# Fitting a nanobody to the helix and strand edge of a DUF4258 protein

The surface this nanobody covered in the models combined a helix bearing greasy and acidic side chains, the exposed edge of a β-strand, and nearby loops. It belongs to a DUF4258 domain-containing protein from Pseudomonadota.

Target sequence: MSERGVSFEDVVFALQSGGLLDDLVHPNKERYPNQRIFVVRIDDYAWLVPYVEDDKAFFLKTIIPSRKATKEYLRG

Starting nanobody: QVQLVESGGGSVQAGGSLRLSCAASGSISSNYVMAWFRQAPGKGREGVAVIGSMTMYADAVKGRFTISQDNAKNTLYLQMNSLKPEDTAMYYCAARSASARGPKKGGIEVYEYWGQGTQVTVSS

Binding was never measured, and every structure and outcome here is a computational prediction. Residues are numbered sequentially along each chain, without an antibody numbering scheme.

The nanobody's CDR2 loop paired with the strand at target F58 and L60, while CDR3 lay across the helix around target D10 and F13. Mutations were all in the nanobody, and each mutant was compared with the parent sequence, the best design up to that point.

## The strand edge and the acidic patch

The Y57S mutant was predicted to bind about as strongly as the starting design. In CDR2, Y57 had rested against target A57 and F59 and made backbone hydrogen bonds with target F58 and L60. The serine version could not be placed reliably, so its contacts offered no explanation, and it was dropped.

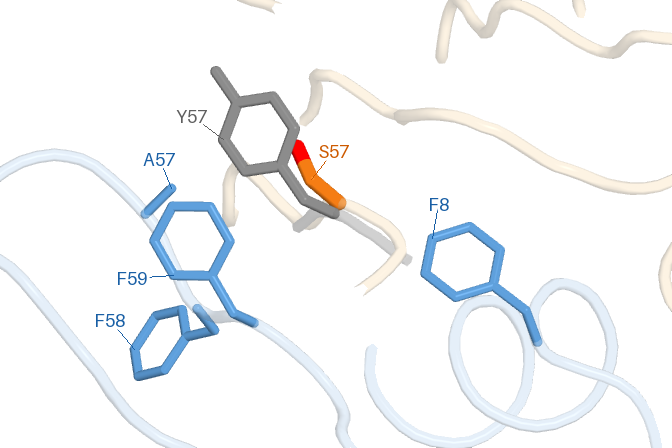
Y57S near target F8, A57, F58 and F59, with the old side chain in gray, the new one in orange and target residues in blue. Dashes in these pictures mark polar contacts in a single prediction; only those that persist from model to model count as bonds in the text.

With T55E+K105G, modelled engagement with the target faded. In CDR2, T55 had touched target A57 and paired with the backbone of target F58. In CDR3, K105 had reached target G5, V6, D10, I42 and D43. The mutant's position on the target was uncertain, and either mutation could have been responsible.

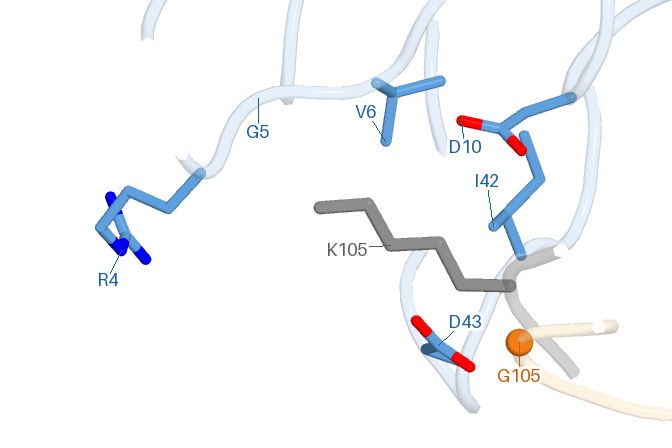
K105G laid onto the parent's pose, near target G5, V6, D10, I42 and D43.

G106D was expected to leave the complex essentially unchanged. This CDR3 glycine had only grazed target D10. Aspartate gained a backbone hydrogen bond to D10 but brought like charges together, and nanobody K105 lost its backbone bond to target D43. The effects may have cancelled, and the parent stayed.

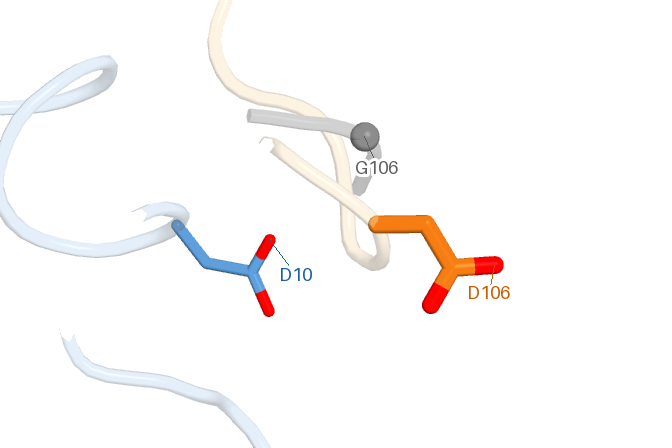
G106D beside target D10.

The predicted effect of G107A on binding was favorable. Alanine kept this CDR3 position's backbone hydrogen bond to target D10 and added contact with target E9, D10 and F13. Its methyl group plausibly filled a small gap against the helix, outweighing the loss of nanobody K105's bond to target G5. This became the parent sequence.

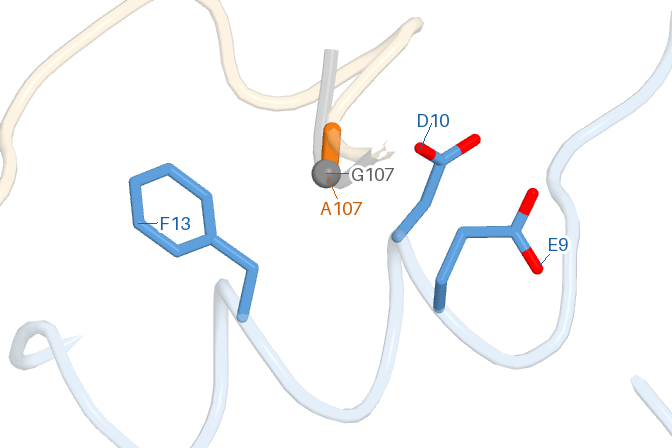
G107A with target E9, D10 and F13.

The G106R mutant was predicted to bind more strongly than that new parent. Arginine traded the glycine's backbone hydrogen bond to target D10 for salt bridges with target D10 and D43, while nanobody K105 eased away from target V6 and D43. A long, positive side chain appeared to suit this acidic patch, and it was carried forward.

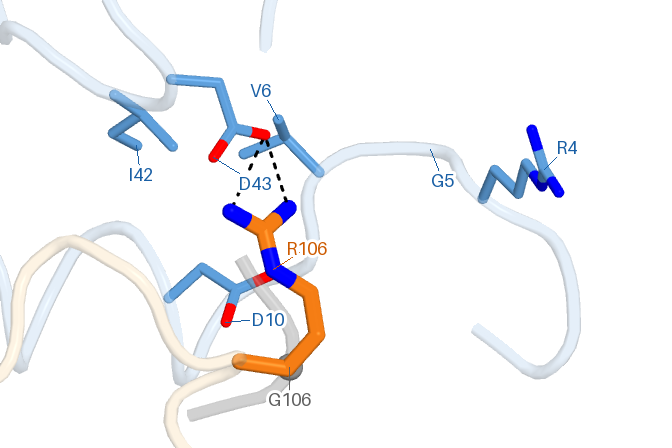
G106R near target D10, D43 and their neighbors.

## CDR2 between helix and strand

With A58E, computed engagement remained steady. Both alanine and glutamate touched target F8, and the new charge found no partner, which may be why little changed. Alanine stayed.

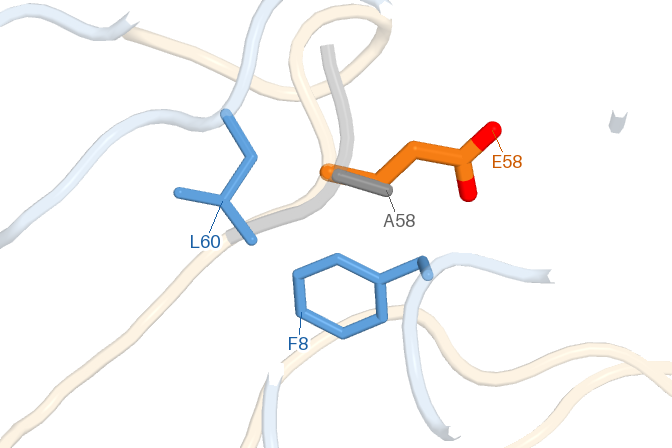
A58E near target F8 and L60.

M56K was expected to weaken the complex severely. The methionine had nestled among target F8, V12, L15 and F58, and the lysine mutant had no dependable placement. Lysine is similarly long and flexible, but burying its charge in such a greasy pocket was probably too costly.

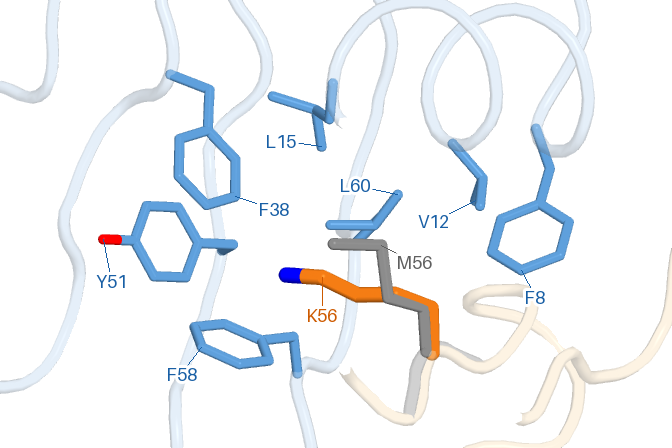
M56K laid onto the parent's pose, among target F8, V12, L15, F38, F58 and L60.

For Y57M+D59Y, the computed verdict was strongly favorable. M57 reproduced the old tyrosine's contacts, including the strand pairing. Y59 gave up the aspartate's salt bridge with target K61 but lay against target V52 and K61, keeping the backbone bond to target L60.

Nearby, nanobody K62 gained contact with target V52 and no longer sat close to the like charge of target K61, while nanobody A58 drew back from target F8. This mutant alone could not apportion the credit, and both mutations entered the parent sequence.

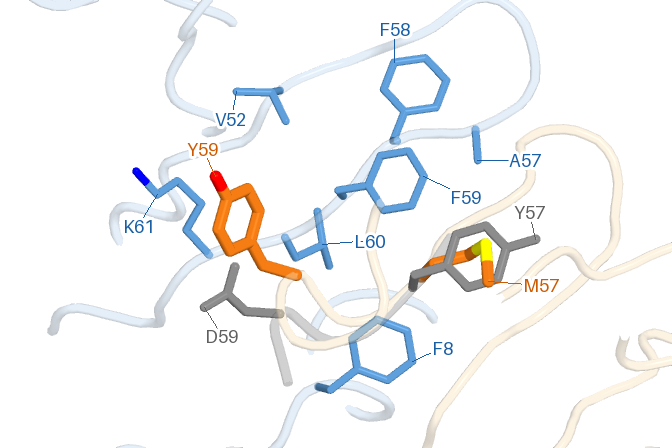
Y57M+D59Y beside target V52 and the strand from A57 to K61.

The A58I mutant was predicted to bind more tightly. Alanine now only brushed target F8, F59 and L60, whereas isoleucine settled against F8, and nanobody M56 gained contact with target F38. A larger nonpolar side chain seemed to fill this spot, where glutamate had brought no gain in an earlier parent. I58 was kept.

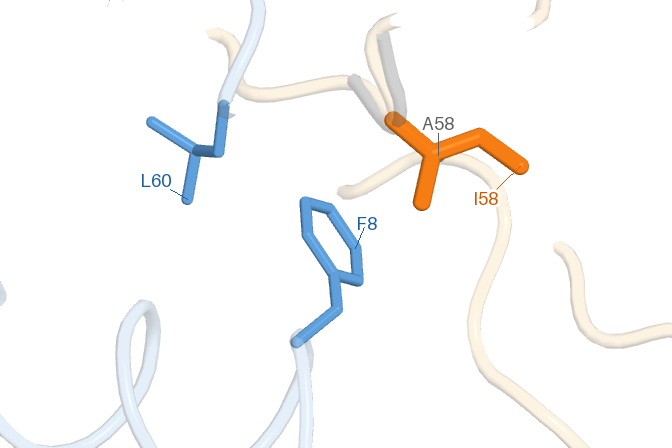
A58I near target F8 and L60.

After the reversion M57Y, modelled engagement held steady. Tyrosine and methionine both touched target A57 and F59 and made the same backbone bonds. This suggested that D59Y had supplied most of the earlier double mutant's predicted gain. M57 remained.

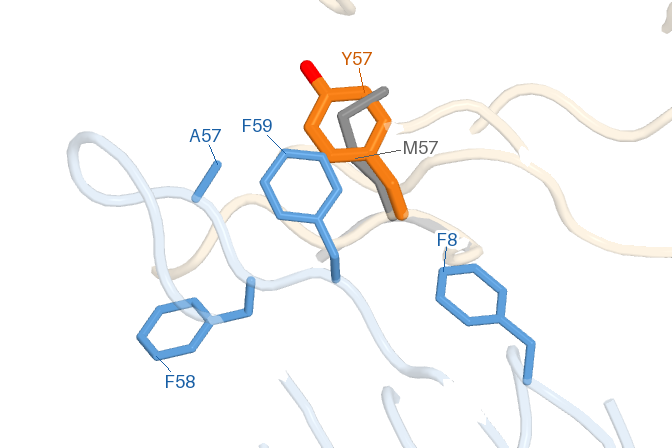
M57Y with target F8, A57, F58 and F59.

## Around target A57 and F13

M57Y+V110G was expected to leave the complex about as stable as the parent's. Position 57 again held its contacts, while glycine in CDR3 gave up the valine's contact with target F13. Nanobody K62 gained a salt bridge with target D54, but nanobody T55 and M56 lost touch with target A57 and F38, respectively. V110 looked dispensable in this setting, though the parent was retained.

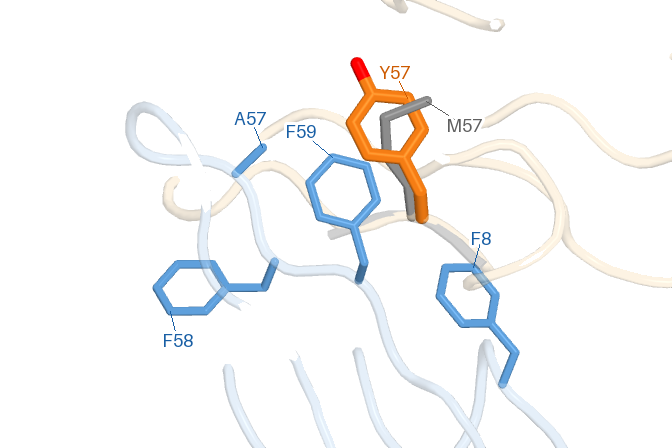
M57Y from the double mutant, near target F8, A57, F58 and F59.

The prediction for T55D was strongly unfavorable. Threonine had sat against target A57 within the strand pairing, and the aspartate mutant could not be positioned with any certainty. Aspartate is charged and a poor strand former, whereas β-branched threonine suits strands. That could explain the result, and would also fit the earlier mutant containing T55E.

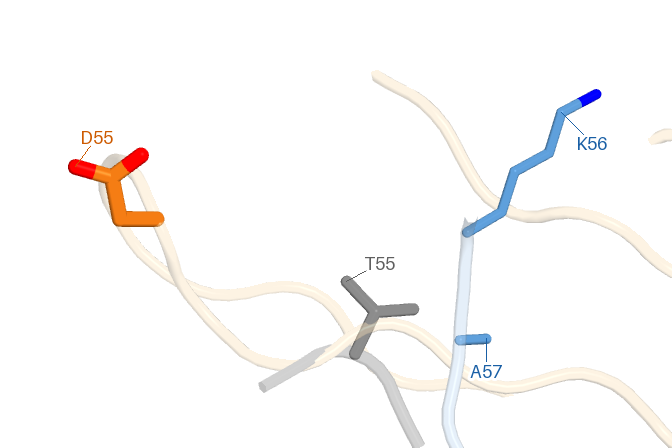
T55D laid onto the parent's pose, near target K56 and A57.

The R101K mutant was predicted to bind about as strongly as the parent. This CDR3 arginine had touched target S17 and hydrogen-bonded to its backbone, while lysine merely skimmed target F13. The S17 contact apparently mattered little, but with nothing gained, arginine stayed.

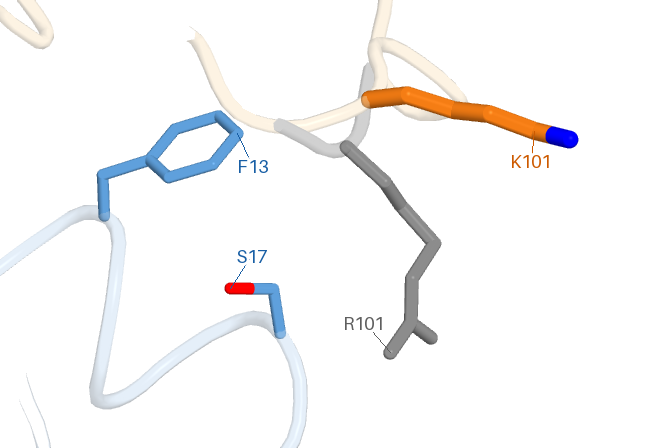
R101K near target F13 and S17.

With T55I+A107G, computed engagement weakened. Isoleucine preserved threonine's contacts, while glycine kept only the backbone bond to target D10. Nanobody I108 gained contact with target E9, but M56 slipped from target F38 and F58, and M57 from target A57. Losing the helpful methyl at 107 was a plausible cause, although T55I may have contributed to the loosening of CDR2.

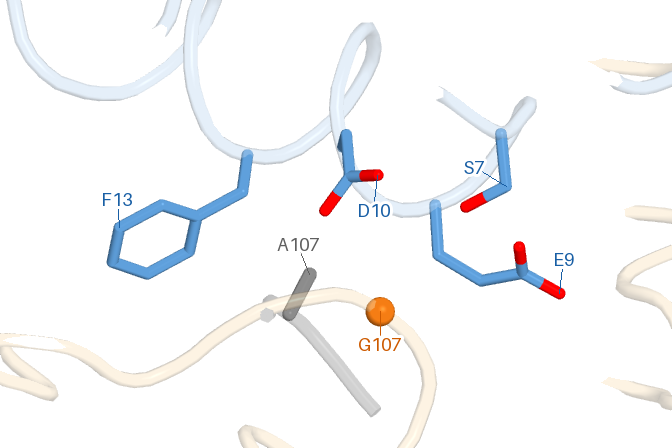
A107G from the double mutant, with target S7, E9, D10 and F13.

R96Y was expected to make little difference to the complex. Tyrosine maintained this CDR3 position's contact with target F13 but lost arginine's hydrogen bond to target Q16, suggesting that the bond was expendable. It was not adopted.

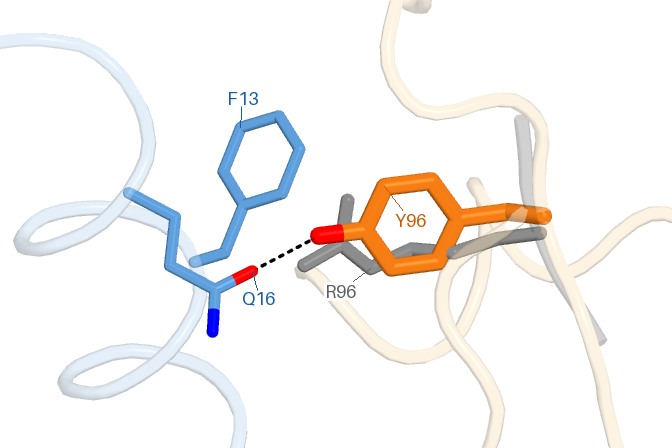
R96Y near target F13 and Q16.

For R101S+I108N, the computed effect on binding was unfavorable. Serine made only glancing contact with target F13 and S17, and asparagine lost isoleucine's light touch on target E9. Nanobody A107 also came away from target F13. The pair may have unsettled CDR3 against the helix, but neither mutation was tried alone.

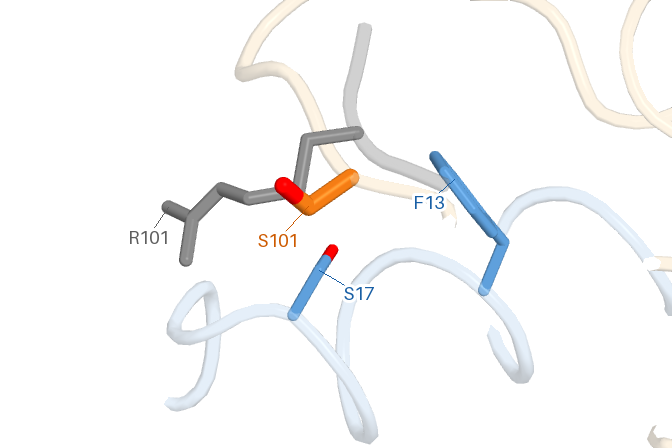
R101S from the double mutant, near target F13 and S17.

## The whole interface

The best design carried Y57M+A58I+D59Y+G106R+G107A. It had a confidently modelled interface and was predicted to bind far better than the starting nanobody.

Final nanobody: QVQLVESGGGSVQAGGSLRLSCAASGSISSNYVMAWFRQAPGKGREGVAVIGSMTMMIYAVKGRFTISQDNAKNTLYLQMNSLKPEDTAMYYCAARSASARGPKKRAIEVYEYWGQGTQVTVSS

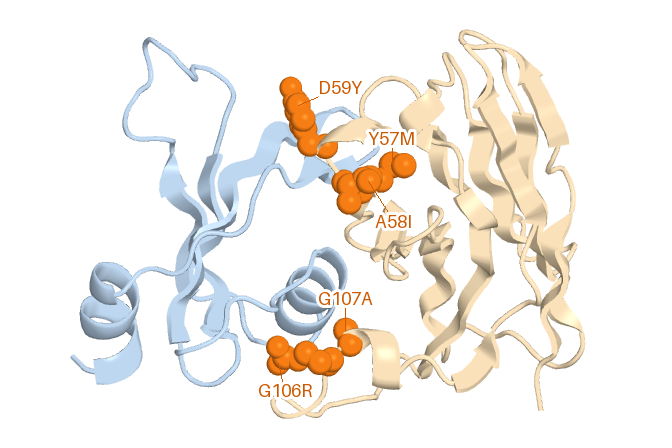
The final complex, with the target in pale blue, the nanobody in pale orange and the changed side chains as orange spheres.

Along the strand, the predictions favored backbone pairing from nanobody positions 55, 57 and 59, supported by nonpolar contact. That meant threonine at 55, methionine in the pocket at 56, isoleucine at 58 against target F8, and tyrosine at 59 against target V52 and K61. Methionine and tyrosine served equally at 57.

On the helix side, they favored arginine at nanobody position 106, bridging target D10 and D43, and alanine at 107 against target E9, D10 and F13. Positions 96, 101 and 110 tolerated the replacements tyrosine, lysine and glycine, respectively, although changing 101 and 108 together to small polar residues was disfavored. Above all, the models argued against putting an acid at nanobody position 55 or a positive charge in the greasy pocket at 56.